The starting design is a 63-residue minibinder modelled against an alpha/beta hydrolase-fold protein from Priestia koreensis.

Target: MQSDTAMAGSSSGGVISTYAMCRYPSIFTRVAALSNAYWLCQQEIETLLEESDLSDVKRFYFDVGTNEQTATFGSDVYLHSNRSVKELLDRTDVPHRFDIIEDAVHNEIAWRERFPAILRYLYEK

Starting design: MDDDIEEYTNDIVSPETQKELRKYAVRLAKLEPDEPWFALVIEKDEDDDDDGFRIKPLFPRRR

A model of the two together, with the target as the first chain:
């Protein structure tokens, strides 16, 4: 049996998914990271992205909504932290796609609504 | 029915890999404890003409 394994997550789970890609790029060759809370560990995750051998990664999708504010943090911290990762990856050879999702909020309904399209993207040729 | 056994490790990803990722998840939870999030592992069935997918939580639920 030959598996083609992906990981997907949102918020902290998006950070976990990005970490998994960096740590195990030969296992998680396709990753979708949604509404990522990268600011929780910005320096650490960006260092991993810069230093890891990601040549086995086939697809890295990540996104952030424009209305991600939570009880504790505003949308700008989510937007800025994800844009910073985008700028970093643009300086690498890692295949990636970054979307800013207009009006998207920080909850399971918003993530569930866009998940089928993201899953198709992860596995398209 | 023991929650620390291998059948609760989603059978897509090795228990050792899940253990490492759980350590990272615990660190993040201390920084942002009350916000929603999910993490899923996905495996595509290469024999399924309809693009079959196995989708499981990265961390199986404890009882």
């Amino acid at each position: 049996m030959q598996s083609d394994t992906a990981m997907a997550g949102s918020s902290s789970g998006g950070v976990i998914s990005t970490y998994a890609m960096c740590r195990y790029p030969s296992i998680f060759t396709r990753v979708a990271a949604l509404s990522n809370a990268y600011w929780l560990c910005q320096q650490e995750i960006e260092t991993l992205l810069e230093e890891s051998d990601l040549s086995d990664v086939k697809r890295f999708y990540f996104d952030v909504g424009t209305n991600e504010q939570t009880a504790t943090f505003g949308s700008d911290v989510y937007l800025h932290s994800n844009r910073s990762v985008k700028e970093l990856l643009d300086r690498t050879d890692v295949p990636h796609r970054f979307d800013i999702i207009e009006d998207a909020v920080h909850n399971e309904i918003a993530w569930r609504e866009r998940f089928p399209a993201i899953l198709r993207y992860l596995y398209e040729k | 029915m023991d929650d620390d056994i291998e059948e609760y490790t989603n059978d897509i990803v090795s228990p050792e890999t899940q253990k490492e990722l759980r350590k990272y998840a615990v660190r993040l939870a201390k920084l942002e404890p009350d916000e929603p999030w999910f993490a899923l592992v996905i495996e595509k069935d290469e024999d399924d003409d309809d693009d079959g997918f196995r989708i499981k939580p990265l961390f199986p639920r404890r009882r």

The binder's first strand pairs with the target's strand from Asp4 to Ser10, while its helix lies against target Ile16, Tyr19 and their neighbors. Nothing here is measured: the structures are predictions, and each mutation is judged by how the predicted interface scores. Every design is compared with the working design, the best so far, and its mutations are carried forward only if it is superior.

## The loop before the strand

Binder Glu35 touches target Thr70, and binder Pro36 rests on target Trp111. What does p.Glu35Asp/p.Pro36Asp do?

It brings a predicted gain and becomes the working design. Asp35 hydrogen-bonds to target Ser11 and Ser12, while Asp36 makes little contact. The shorter acid may suit these serines, though losing the proline could also matter.

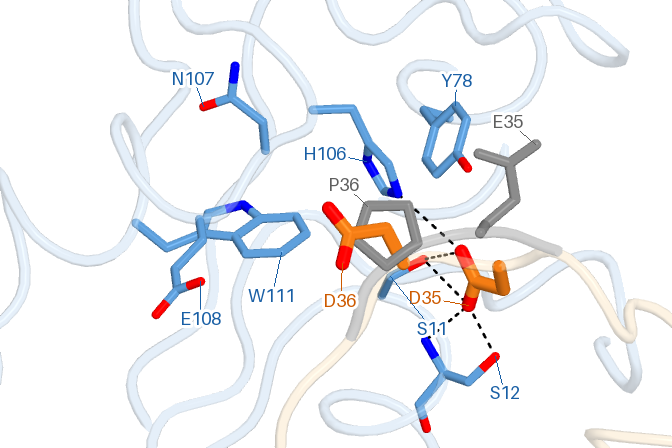
Mutations p.Glu35Asp/p.Pro36Asp near target Ser11, Ser12 and Trp111, with old side chains gray, new ones orange and target residues blue. The close-ups each come from a single predicted structure, whose polar contacts are dashed; the text counts only contacts that most of the models share.

## A larger ring

Binder Phe38 lies against target Gly9, Ser10 and Trp111, which Asp36 only grazes. How does p.Asp36Gly/p.Phe38Trp fare?

It scores about level. Trp38 reaches target Ala8 and Phe115, but binder Leu40 loses Phe115, so the ring may simply trade one contact for another.

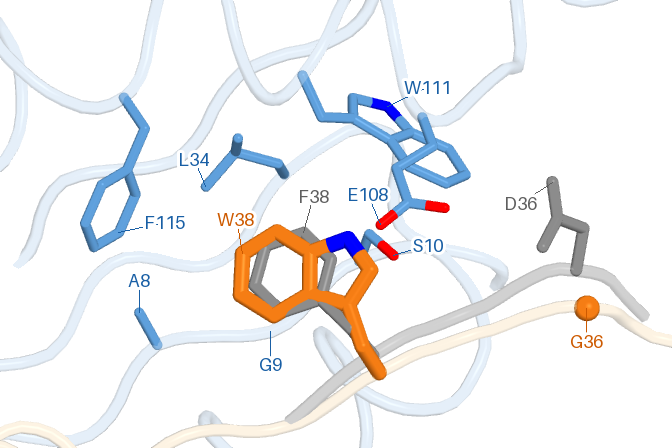
Mutations p.Asp36Gly/p.Phe38Trp with target Ala8, Ser10, Trp111 and Phe115.

## Branching on the strand

Binder Leu40 pairs with target Ala8 through its backbone and touches Phe115. What of p.Asp36Asn/p.Leu40Ile, which also alters the loosely engaged loop residue?

The pair is predicted to be tolerated, without gain. Asn36 meets target Trp111, and Ile40 adds packing on Ala8 while keeping leucine's contacts, as befits a similar hydrocarbon.

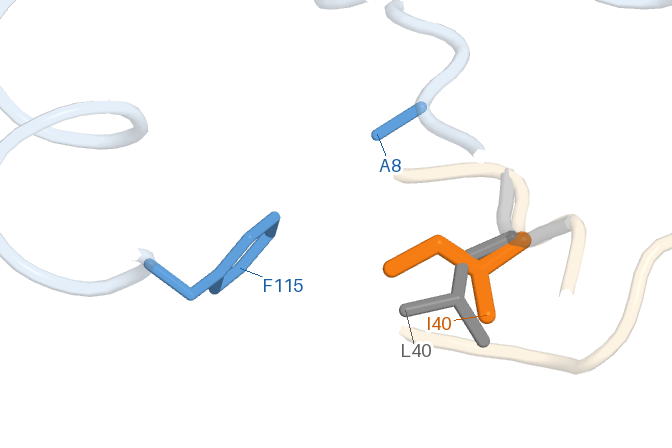
Mutation p.Leu40Ile beside target Ala8 and Phe115.

## Serine in the loop

Does p.Asp36Ser/p.Leu40Ile, starting from the same contacts, behave differently?

The score again holds steady. Ile40 packs as before, and Ser36 scarcely meets the target. With glycine, asparagine and serine all accepted, position 36 seems to ask little of its side chain.

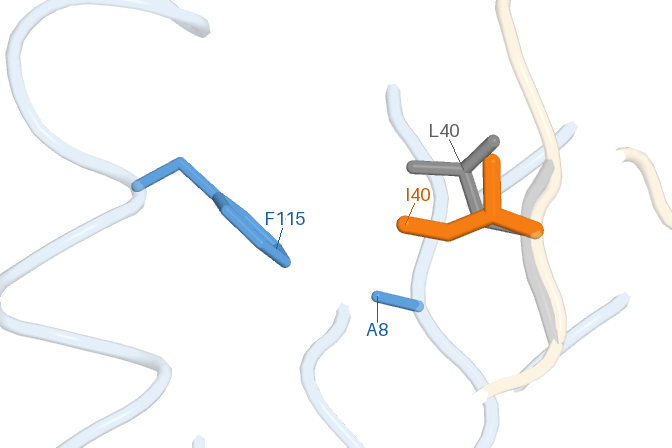
Mutation p.Leu40Ile with target Ala8 and Phe115.

## Along the paired strand

Binder Ile42 nestles against target Ala6, Leu119 and Tyr123, and Phe38 against Trp111. What follows from p.Phe38Trp/p.Ile42Glu?

A large predicted loss follows. Glu42 keeps its backbone bond to Ala6 but loses Leu119 and Tyr123. Since Trp38 is tolerated in an earlier design, the likely cause is a charge on this hydrophobic patch.

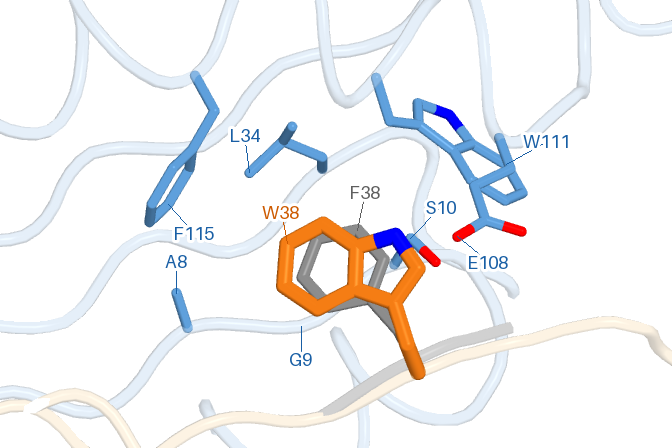
Mutation p.Phe38Trp near target Ser10, Trp111 and Phe115.

## Charges on helix and strand

Binder Tyr24 covers target Val15, Ile16 and Tyr19, and binder Leu40 touches Phe115. Where does p.Tyr24Lys/p.Leu40Glu land?

It scores far below the working design. Lys24 and Glu40 form salt bridges with target Glu44 and Arg112, respectively, but give up packing on Val15, Ile16 and Phe115. Ion pairs seem poor compensation for that cover, although the two mutations cannot be judged separately.

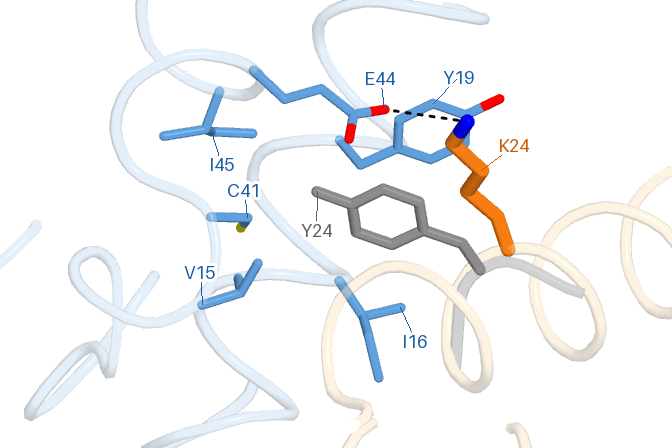
Mutation p.Tyr24Lys with target Val15, Ile16, Tyr19 and Glu44.

## Two basic residues

Binder Arg27 forms a salt bridge with target Glu44, while binder Lys44 pairs with Asp4 and leans on Tyr123. What happens with p.Arg27Tyr/p.Lys44Ile?

The prediction hardly moves. Tyr27 hydrogen-bonds to Glu44, and Ile44 keeps Tyr123 but loses the backbone bond. Neither positive charge appears essential.

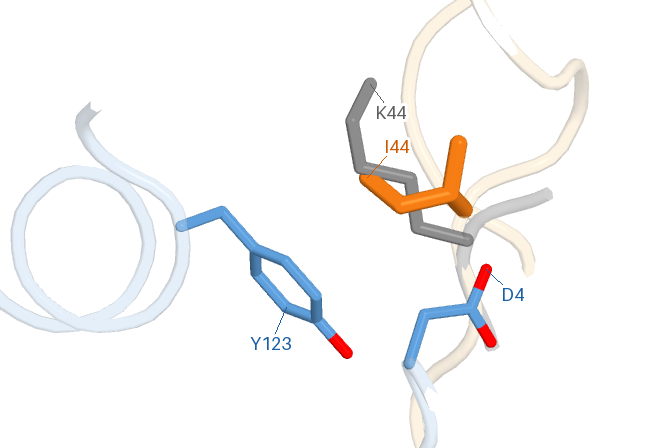
Mutation p.Lys44Ile near target Asp4 and Tyr123.

## Exchanging ring and charge

Binder Phe38 packs against target Trp111, while Asp45 has no lasting partner. How does p.Phe38Lys/p.Asp45Trp compare?

The two designs score alike. Lys38 loses Trp111 but keeps its backbone bonding to Ser10 and bridges to target Glu108; Trp45 meets target Met1 and Ser3. The ring may be dispensable, or these contacts may offset its loss.

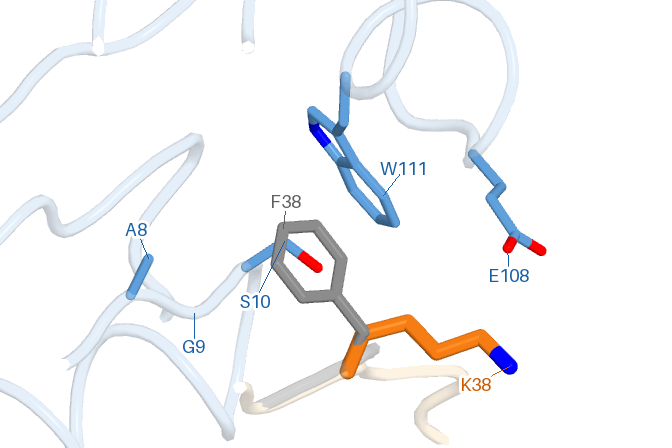
Mutation p.Phe38Lys with target Ser10, Glu108 and Trp111.

## Side-chain size

Binder Ala25 touches target Ile16, and Phe53 lies on target Leu119 and Tyr123. What comes of p.Ala25Ile/p.Phe53Val?

It is inferior by the score. Ile25 adds target Ser12, but neighboring helix contacts rearrange, and Val53 only brushes Leu119. Crowding at 25, lost cover at 53, or both could be responsible.

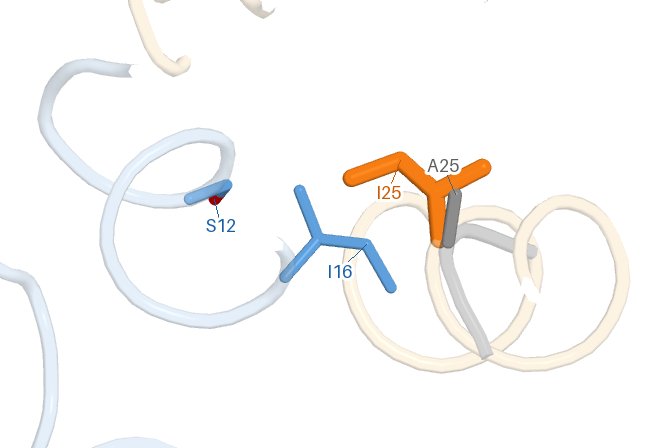
Mutation p.Ala25Ile beside target Ser12 and Ile16.

## The helix face

Binder Leu21 packs against target Tyr19, Ala20, Tyr24 and Phe28. Ala25, Arg27 and Leu31 meet target Ile16, Glu44 and Leu40, respectively. What does p.Leu21Tyr/p.Ala25Asp/p.Arg27Gln/p.Leu31Val do?

It is predicted to be severely damaging, and the binder shifts. Tyr21 now touches Ile16, Val31 moves to target Thr72 and Phe73, and Asp25 and Gln27 make only glancing contact. Bulk at 21 and charge at 25 plausibly unseat the helix, but neither is isolated.

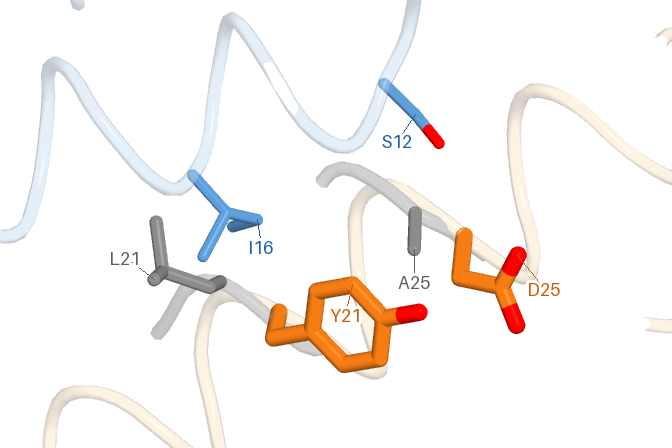
Mutations p.Leu21Tyr/p.Ala25Asp near target Ser12 and Ile16, with the old binder laid onto the new pose.

## Across helix and strands

Binder Thr17 touches target Tyr24 and Phe28, Ala39 skims Ala8, Gly9 and Gly13, Leu40 contacts Phe115, and Pro60 has no regular partner. How does p.Thr17Glu/p.Ala39Val/p.Leu40Val/p.Pro60Arg fare?

It is predicted to be advantageous and becomes the working design. Glu17 lies on target Tyr24 and Ile27, Val39 fills in against Met7, Gly13 and Ile16, and Arg60 bridges to Glu108. Val40 packs on Ala8, while binder Ile42 picks up Phe115. Valine favors strands and may tighten the fit, though the credit belongs to the set.

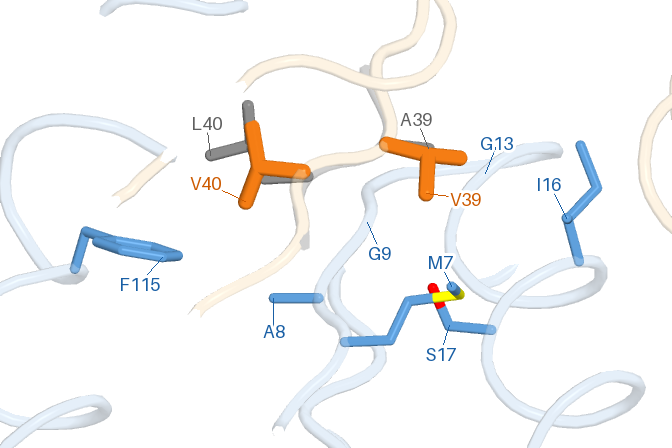
Mutations p.Ala39Val/p.Leu40Val with target Met7, Ala8, Gly13, Ile16 and Phe115.

## Around the rim

Binder Ile12, Glu46 and Leu58 graze the target's first residues, and Arg60 pairs with target Glu108. What about p.Ile12Met/p.Glu46Leu/p.Leu58Tyr/p.Arg60Lys?

There is no clear change. Met12 stays marginal, Leu46 meets target Asp4, Tyr58 meets Met7, and Lys60 loses the bridge. Small gains and losses may cancel.

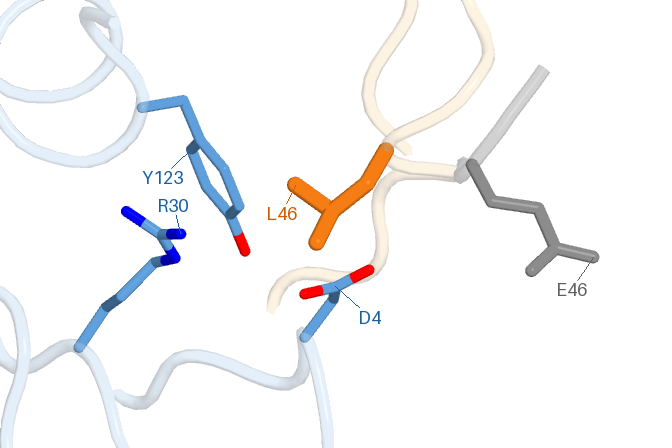
Mutation p.Glu46Leu near target Asp4 and Tyr123, with the old binder laid onto the new pose.

## Aspartates on the strand

Binder Phe38 and Lys44 rest on target Trp111 and Tyr123, while Glu16 and Val41 make only light contact. What results from p.Glu16Asn/p.Phe38Asp/p.Val41Ile/p.Lys44Asp?

It scores on a par with the working design. Asn16 and Ile41 contribute little contact, and Asp44 keeps Tyr123. Asp38 loses the ring's packing and sits near the like charge of target Glu108, yet retains the Ser10 backbone bond, which may matter more.

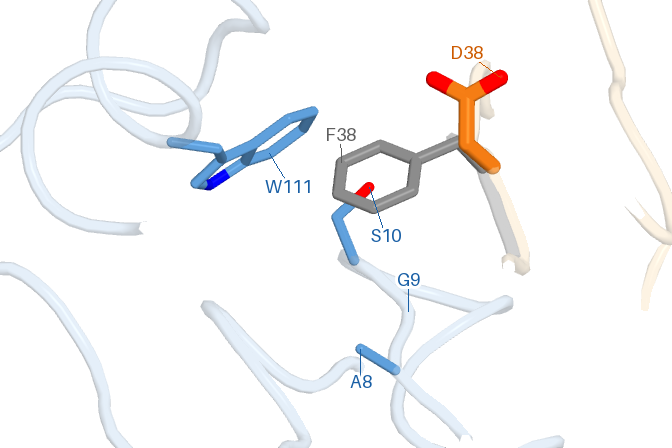
Mutation p.Phe38Asp with target Gly9, Ser10 and Trp111.

## Methionines and a ring

Binder Glu32 touches target Leu40 and Phe73; Phe38, Val40 and Lys44 touch target Trp111, Ala8 and Tyr123, respectively. How does p.Glu32Met/p.Phe38Glu/p.Val40Met/p.Lys44Phe score?

It comes out about even. Met32 adds target Trp39, Met40 reaches Phe115, and Phe44 keeps Tyr123. Glu38 approaches target Glu108, which loses its bridge to binder Arg60. Again, the preserved backbone pairing may explain the tolerance.

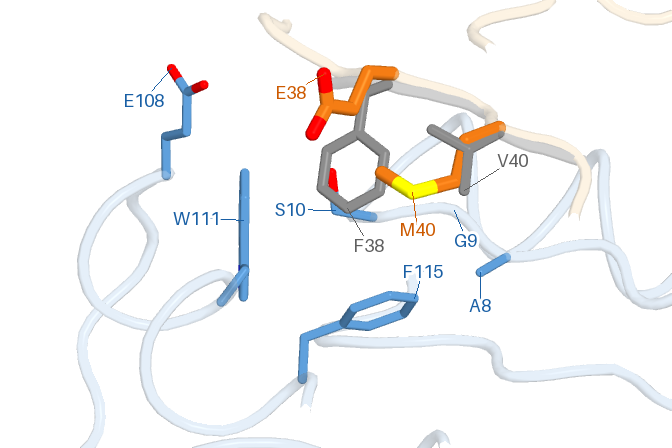
Mutations p.Phe38Glu/p.Val40Met with target Ala8, Ser10, Glu108 and Phe115.

## The interface edges

Binder Arg27 bridges to target Glu44, while Glu43, Glu46 and Leu58 sit loosely by the start of the target chain. What does p.Arg27Lys/p.Glu43Ile/p.Glu46Gln/p.Leu58Ile change?

Very little, by the score. Lys27 preserves the bridge, Gln46 touches target Met1, and both isoleucines stay largely unengaged, suggesting permissive edges.

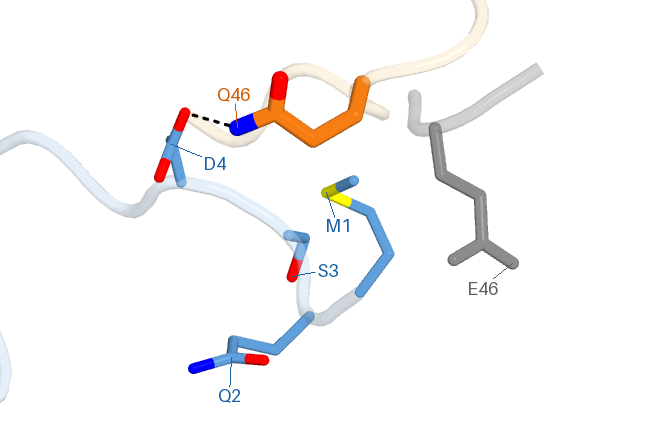
Mutation p.Glu46Gln near target Met1, Ser3 and Asp4.

## Histidine on the helix

Binder Glu20 hydrogen-bonds to target Tyr19, and Leu21 packs against Met7, Tyr19 and Ala20. Leu31 touches target Leu40, and Arg60 pairs with Glu108. What is the effect of p.Glu20Asp/p.Leu21His/p.Leu31Ile/p.Arg60Met?

The result is a predicted loss. Asp20 gains bonds to target Arg23 and Tyr24, His21 and Ile31 keep their predecessors' partners, and Met60 loses the bridge. The contacts offer no clear explanation, since that bridge is lost elsewhere without penalty. A polar histidine in leucine's hydrophobic seat is one possibility.

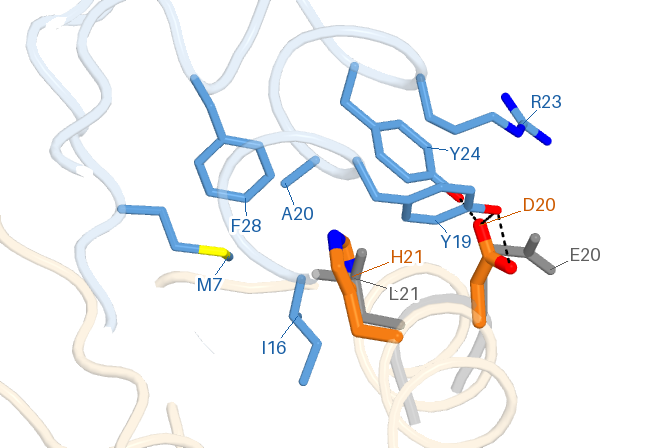
Mutations p.Glu20Asp/p.Leu21His with target Met7, Tyr19, Ala20, Arg23 and Tyr24.

## What the target favors

The best design overall carries p.Thr17Glu/p.Glu35Asp/p.Pro36Asp/p.Ala39Val/p.Leu40Val/p.Pro60Arg. It scores above the start, and its interface is predicted with confidence.

Final design: MDDDIEEYTNDIVSPEEQKELRKYAVRLAKLEPDDDWFVVVIEKDEDDDDDGFRIKPLFRRRR

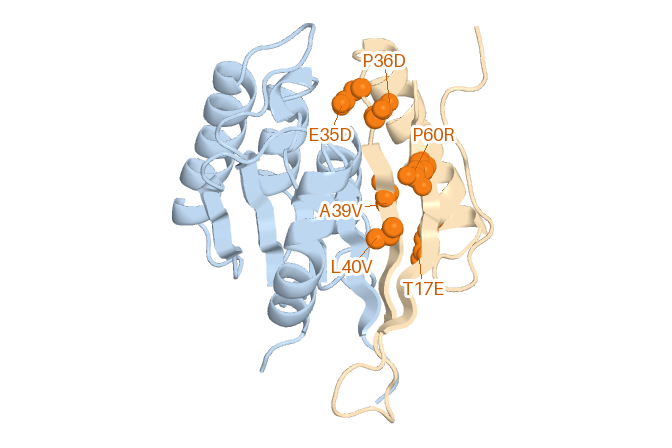
The final complex, with the target pale blue, the binder pale orange and side chains that differ from the start as orange spheres.

The predictions favor a binder strand whose positions 38, 40 and 42 pair with the backbone of target Ser10, Ala8 and Ala6. The clearest side-chain preference is for a hydrophobic residue at 42, against target Leu119 and Tyr123, with binder Phe53 alongside. The best design also has valines at 39 and 40, Asp35 bonded to target Ser11 and His106, and a helix presenting Leu21, Tyr24, a small Ala25 and Leu28 to the surface around target Ile16 and Tyr19.

Binder positions 36, 38 and 44 accept varied side chains, and the salt bridges from 27 and 60 appear optional. The predictions argue against charge at 42 and, less certainly because the mutations come in groups, against charge at 24, 25 or 40, polar rings at 21, bulk at 25 and a small residue at 53.